User: The target is a hemerythrin HHE cation binding domain-containing protein from Streptomycetaceae.

Target sequence: MAFSLTRHDAVDVLTRQHAQIRRGFYKAALPGPGRKRAFHQLMRLLSIHEAAEEAHVHPLARRVLRAGPAVTARRRAEEKQAKRLLTALLRTGPDGKGYVRQLGAARRAVLAHAAREEREEFPALRRAVGATRLRLLGAEVRLSQVYAPTRPHRWIDNEVTNKLAAPVLGPLDRIRDLYQAKRGR

Starting minibinder sequence: DPSQKLLDAMQEILKELNEELEEVEESGGSSDDADDVKHFKDYVKLMIKEHKKFMKAQKKKKKKKKK

Folding the sequences together gives this model.
Amino acid sequence: MAFSLTRHDAVDVLTRQHAQIRRGFYKAALPGPGRKRAFHQLMRLLSIHEAAEEAHVHPLARRVLRAGPAVTARRRAEEKQAKRLLTALLRTGPDGKGYVRQLGAARRAVLAHAAREEREEFPALRRAVGATRLRLLGAEVRLSQVYAPTRPHRWIDNEVTNKLAAPVLGPLDRIRDLYQAKRGR
Amino acid sequence: DPSQKLLDAMQEILKELNEELEEVEESGGSSDDADDVKHFKDYVKLMIKEHKKFMKAQKKKKKKKKK
């Protein structure tokens, strides 16, 4: 509904996902019968979100930001650290001893990473990328988000990233190719 | 139904792309921007077509399993 009334670019979509992730961590921390479902919903959301950033955001940011390769390398290192914490958390599970402590560590790593994107990468993308192309990127991210729940959840291994990059990302790859050819960047 | 939800979302995105293309062409936007929208729109149409084929194939599999 909100998307049909207001056109959202990729920064809008990803920032809203950060808010959803923040709420997901809160819900997954609550004791009681809803915790298990909240935890699995959070893991799915994190998987979909990370895949979209790897496939759509980081390659573009690498090219258009000042010191883009260094910035995106730092973001990917943060994601790798968060992935290690989330993998350990998945092995523990929502009923396991140490769950709340491990969830807290993962929350801190994920939200610190999100905050750096919102302060640094996202505003710079809005300045560097034309409004139409940023809205097209937003549409592709939204499509990825809807497409991923219809597939087995596999964020923890690298094959999730590869599968989402191949069949859904074609149009954006062509757009990036056209952008590079026509603009000399 | 997850398959139907995906179809609905793709059709909504296609509607938004049609509106975006109209807006770009009316505002005198660049021909590069219009071409980009057209290319992405065509790809979403292809995705819808392929997803409909997938949904039809799943219905056939379910009918075979009822035996």

Expert: None of these binders has been made or tested, so every structure and outcome is a prediction.

User: In the first round, is mutating the binder's glutamate 20 to leucine and tyrosine 43 to threonine likely to hurt the interaction?

Expert: No, it is predicted to help. On helix 1, Glu20 forms salt bridges to target Arg7 and Arg135 and a hydrogen bond to Thr132. Leu20 instead packs against target Thr132, Arg135 and Leu136, while binder Glu23 takes up a bridge to Arg135. On helix 2, Tyr43 only grazes target Val168, whereas Thr43 rests on Pro171 and Ile175 as the binder shifts. Better nonpolar packing may explain the gain, though neither mutation is isolated. This becomes the current lead.

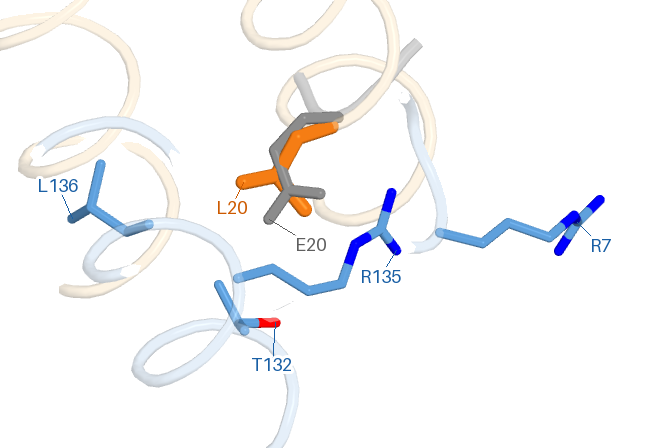
Glutamate 20 to leucine near target Arg7, Thr132, Arg135 and Leu136, with the old side chain gray, the new one orange and target residues blue. The close-ups each come from a single predicted structure, whose polar contacts are dashed; the text goes by what most predictions agree on, which may be fewer bonds.

User: Do serine 3 to glutamine and aspartate 32 to glutamine weaken or strengthen the association?

Expert: They strengthen it in the model. Binder position 3 goes from brushing target Trp155 to brushing Thr150 and Pro152, and position 32 gives up a marginal contact with target Arg133. The binder moves, and its Leu20 leaves target Leu136. These contacts don't explain the gain, but both mutations join the current lead.

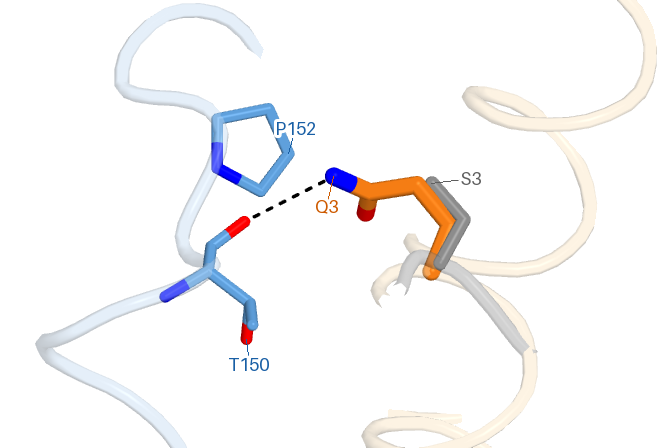
Serine 3 to glutamine, with target Thr150 and Pro152.

User: Do glutamate 50 to aspartate and phenylalanine 54 to tyrosine leave binding unchanged?

Expert: Yes, predicted binding is about the same. Neither acid at position 50 holds a target contact. Phe54, further along helix 2, packs on target Pro152, while Tyr54 finds no stable partner in the shifted pose, suggesting that contact is dispensable. The current lead stays.

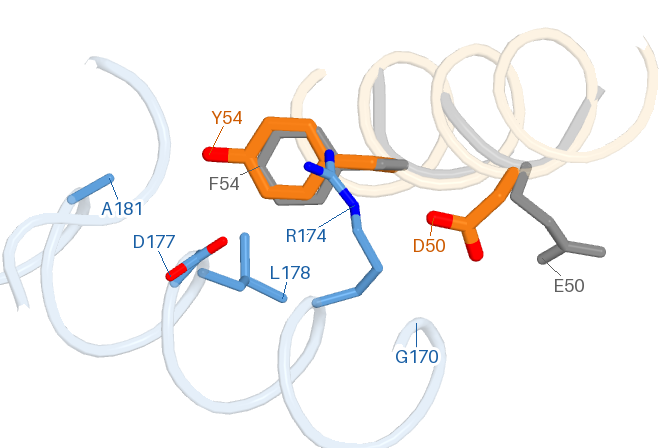
Phenylalanine 54 to tyrosine and glutamate 50 to aspartate, with target Gly170, Arg174, Asp177, Leu178 and Ala181.

User: Sort glutamate 19 to serine with phenylalanine 54 to isoleucine: stronger binder, weaker binder or no change?

Expert: No real change is predicted. Ser19 drops the packing of Glu19 against target Leu5, and Ile54, still hydrophobic, trades target Pro152 for Pro171. Gains and losses may cancel, and neither mutation is kept.

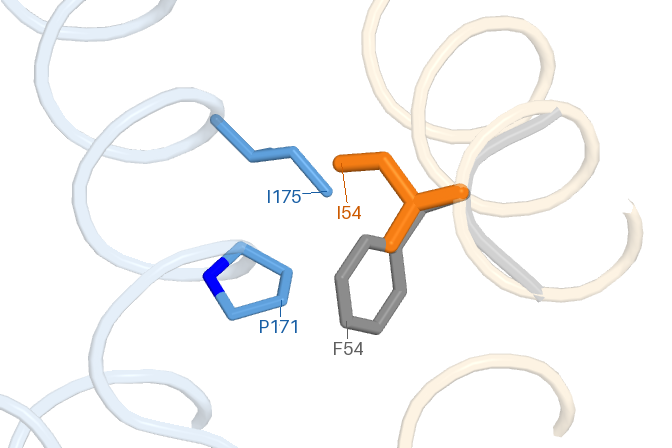
Phenylalanine 54 to isoleucine, with target Pro171 and Ile175.

User: Would the binder bind better or worse after leucine 17 to phenylalanine and methionine 47 to isoleucine?

Expert: Far worse, by prediction. In the current lead, Leu17 sits against target Ala139, and Met47 against target Leu143 and Tyr147. A rigid ring might crowd the first site, and a shorter, branched chain might underfill the second. The variant has no reliable placement, however, so these are guesses.

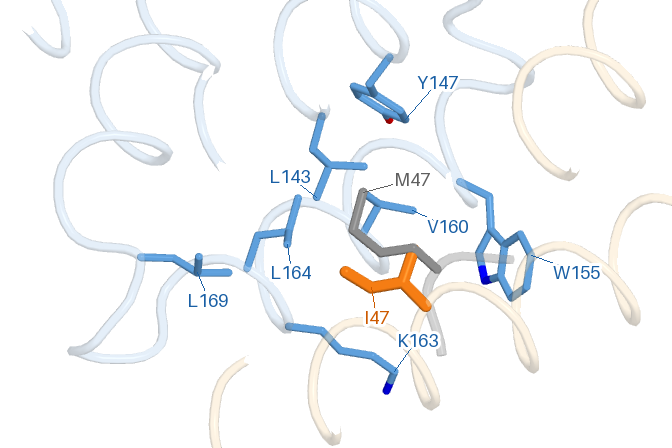
Methionine 47 to isoleucine, with target residues including Leu143, Tyr147 and Leu164.

User: Are glutamate 12 to tryptophan and valine 37 to tyrosine neutral for binding?

Expert: No, they are predicted to be very detrimental. Trp12 replaces a salt bridge to target Arg142 with a glancing touch on Phe3. Val37 only skims target Thr132 and Leu136, while Tyr37 packs on both and hydrogen-bonds to the Thr132 backbone. But the binder shifts, pulling its Ile13 and Glu16 off target Arg142 and its Met10 off Leu143. The local gain seems to cost more central contacts.

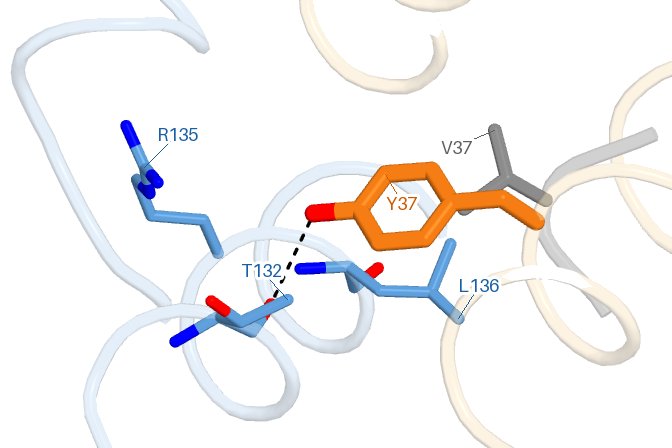
Valine 37 to tyrosine, with target Thr132, Arg135 and Leu136.

User: Are lysine 5 to tyrosine, leucine 46 to alanine and glutamate 50 to aspartate likely to hurt?

Expert: No, the modelled interaction stays about the same. Tyr5 just reaches target Val146, where Lys5 has no partner, and positions 46 and 50 make no lasting contact before or after. All three seem peripheral in this pose, and none is kept.

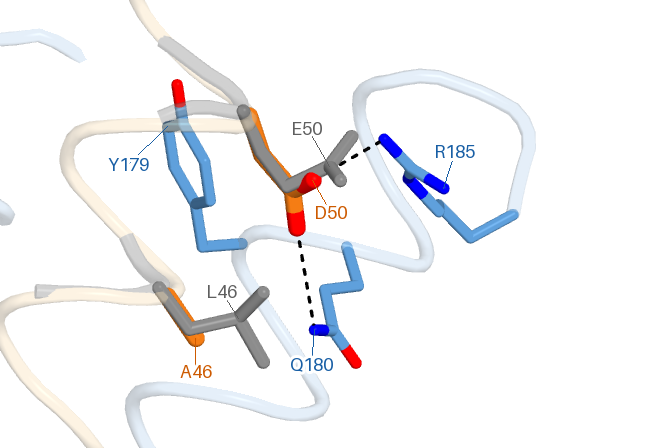
Glutamate 50 to aspartate and leucine 46 to alanine, with target Tyr179, Gln180 and Arg185.

User: Do leucine 17 to glutamate and aspartate 33 to glutamate weaken or strengthen the association?

Expert: They are expected to weaken it. Glu17 loosens the packing on target Ala139 and brings a charge near Ala139 and Leu136, which cannot neutralize it. On helix 2, Glu33 still leans on target Thr132 but lacks the salt bridge from Asp33 to target Arg133. Binder Met10 also leaves target Leu143.

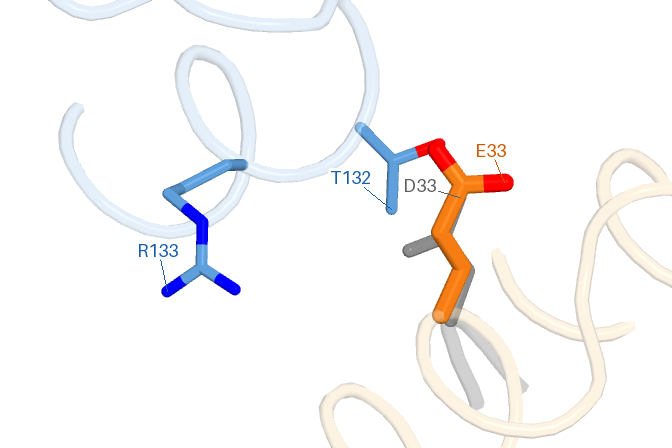
Aspartate 33 to glutamate, with target Thr132 and Arg133.

User: Do aspartate 33 to asparagine and phenylalanine 54 to leucine leave binding unchanged?

Expert: Yes, essentially unchanged in the prediction. Uncharged Asn33 keeps target Thr132 but loses the Arg133 bridge, and Leu54 lets go of target Pro152. New contacts, such as binder Val44 on target Leu143, may compensate. That bridge is apparently expendable, which casts more suspicion on Glu17 in the previous round. The current lead stands.

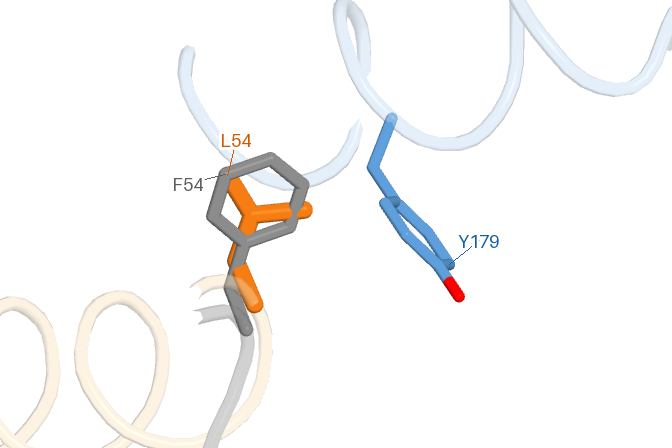
Phenylalanine 54 to leucine, with target Tyr179.

User: Which bin fits asparagine 18 to glutamine, glutamate 50 to aspartate and lysine 60 to alanine: stronger, weaker or no change?

Expert: Stronger, as computed. Positions 18 and 60 have no steady target contact either way. Asp50, unlike Glu50, forms a salt bridge to target Arg151, which also gains a hydrogen bond from binder His51 and packing from binder Phe54. This cluster plausibly helps, but Asp50 made no such bridge in two earlier rounds, so it cannot take sole credit. All three enter the current lead.

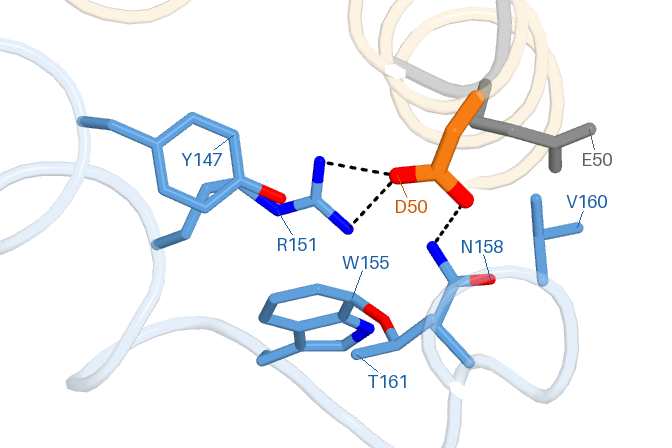
Glutamate 50 to aspartate, with target residues including Tyr147, Arg151 and Trp155.

User: Better or worse after glutamate 12 to threonine and histidine 51 to tyrosine?

Expert: Worse, the model suggests. Position 12 only grazes target Arg142 with either residue. The larger Tyr51 loses the histidine's hydrogen bond to target Arg151, and binder Asp50 and Phe54 also release that arginine. Breaking up the cluster is the likely cost.

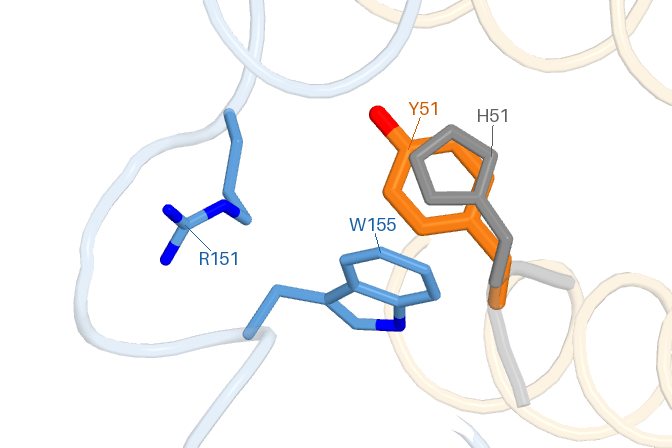
Histidine 51 to tyrosine, with target Arg151 and Trp155.

User: Is it neutral to combine leucine 6 to glutamate, leucine 20 to methionine and aspartate 36 to asparagine?

Expert: No, it is detrimental to predicted binding. Early in helix 1, Leu6 lies against target Val146, Tyr147, Thr150 and Arg151. Glu6 keeps only Val146 and Tyr147, unpromising neighbors for a charge. Met20 trades target Thr132 for Leu136, and neutral Asn36 loses the salt bridge to target Arg133. Binder Asp50 and His51 also part from target Arg151, so the blame cannot be assigned to one mutation.

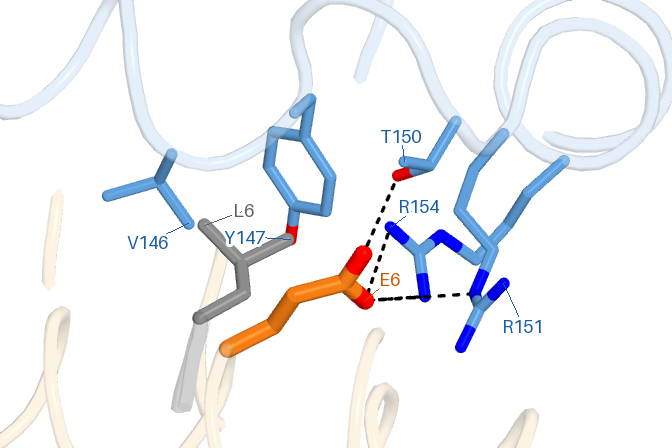
Leucine 6 to glutamate, with target Val146, Tyr147, Thr150, Arg151 and Arg154.

User: Are glutamate 16 to histidine and leucine 17 to phenylalanine likely to hurt?

Expert: Yes, the predicted harm is large, and no trustworthy bound arrangement emerges. Histidine lacks the negative charge that pairs Glu16 with target Arg142, and Phe17 again puts a ring where leucine meets target Ala139. Both Phe17 variants fare badly, which suggests crowding, though each carries another mutation.

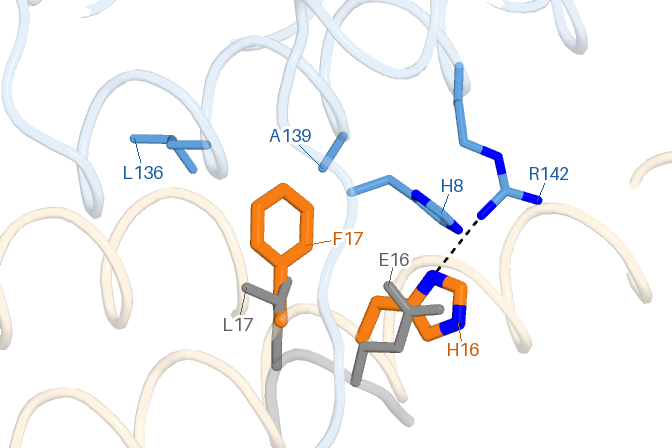
Glutamate 16 to histidine and leucine 17 to phenylalanine, with target His8, Leu136, Ala139 and Arg142.

User: Do leucine 20 to alanine, leucine 46 to isoleucine and lysine 61 to arginine weaken or strengthen the association?

Expert: They weaken it, according to the prediction. Leu20 packs on target Thr132 and Arg135, while little Ala20 scarcely reaches Arg135. Position 46 swaps a faint touch on target Leu164 for one on Val160, and position 61 stays unengaged. Lost packing at position 20 seems the likeliest cause, despite a new salt bridge from binder Glu12 to target Arg142.

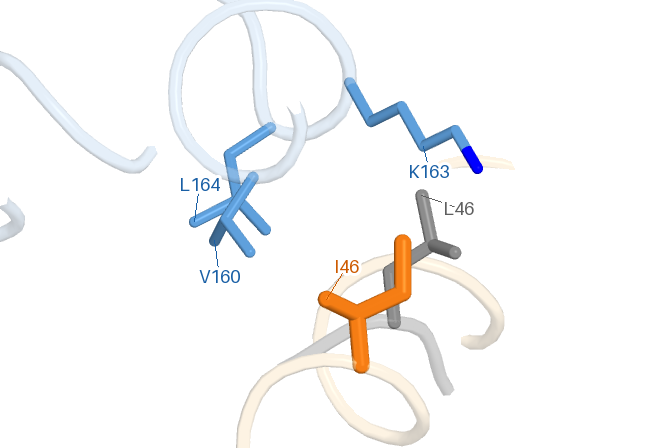
Leucine 46 to isoleucine, with target Val160, Lys163 and Leu164.

User: Do proline 2 to glutamate and valine 37 to tryptophan leave binding unchanged?

Expert: No, predicted binding drops sharply, and the variant cannot be placed with confidence. In the current lead, Pro2 lightly touches target Thr150, as Val37 does target Thr132 and Leu136. Together with the Tyr37 variant, this suggests little room for a ring there, although neither round isolates the position.

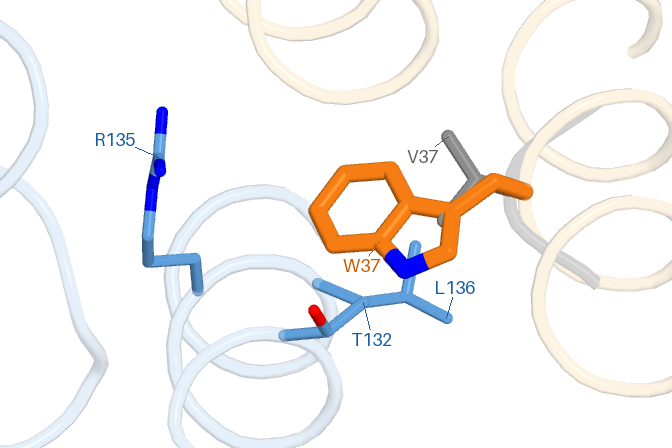
Valine 37 to tryptophan, overlaid on the earlier pose, with target Thr132, Arg135 and Leu136.

User: Stronger, weaker or no change for leucine 6 to phenylalanine with phenylalanine 54 to glutamate?

Expert: A weaker binder is predicted. Phe6 keeps target Val146 and Tyr147 but loses Thr150 and Arg151. Phe54 packs on target Arg151 and Arg154, yet Glu54 engages neither, despite its complementary charge. Binder Met10 loses its packing and Asp50 its salt bridge, so the shift appears to unsettle this whole end.

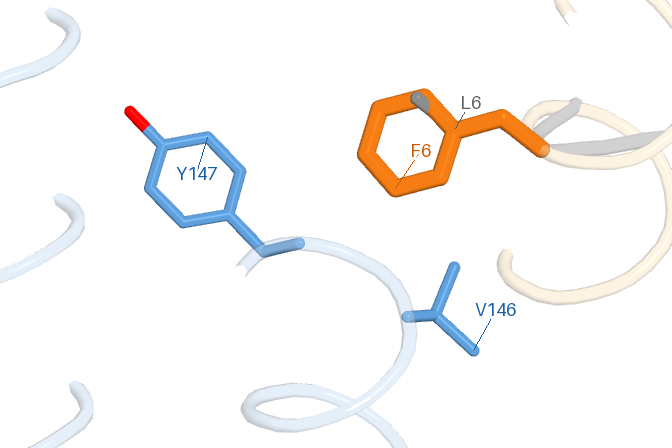
Leucine 6 to phenylalanine, with target Val146 and Tyr147.

User: Which design comes out best, and what does this target want?

Expert: The current lead from round ten is best, with a confidently modelled interface and far better predicted binding than the start. It carries Gln3, Gln18, Leu20, Gln32, Thr43, Asp50 and Ala60.

Final sequence: DPQQKLLDAMQEILKELQELLEEVEESGGSSQDADDVKHFKDTVKLMIKDHKKFMKAQKAKKKKKKK

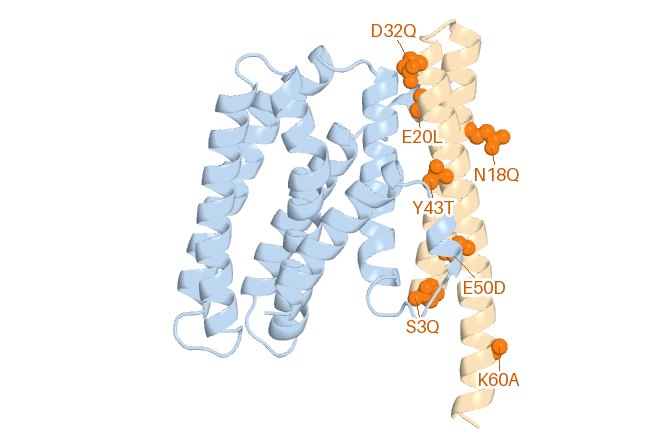
The whole final complex, with the target pale blue, the binder pale orange and side chains that differ from the start as orange spheres.

The predictions favor a hydrophobic strip along the target's helical surface from Thr132 to Arg151. On binder helix 1, Leu6, Met10, Ile13, Leu17 and Leu20 supply medium-sized nonpolar side chains, running from target Tyr147 past Leu143 and Ala139 to Thr132. On helix 2, Phe40 covers target Leu136, Ala139 and Leu143, and Met47 covers Leu143 and Tyr147.

Around that strip, they favor acids facing the target's arginines: binder Glu16 with Arg142, Glu23 with Arg135, Asp36 and the more dispensable Asp33 with Arg133, and Asp50 with Arg151, supported by binder His51 and Phe54.

Since the mutations come in groups, the warnings are inferences. The predictions argue against rings at binder positions 17 and 37, acids at 6 and 17, a tiny side chain at 20, and mutations that pull the binder away from target Arg142 or Arg151.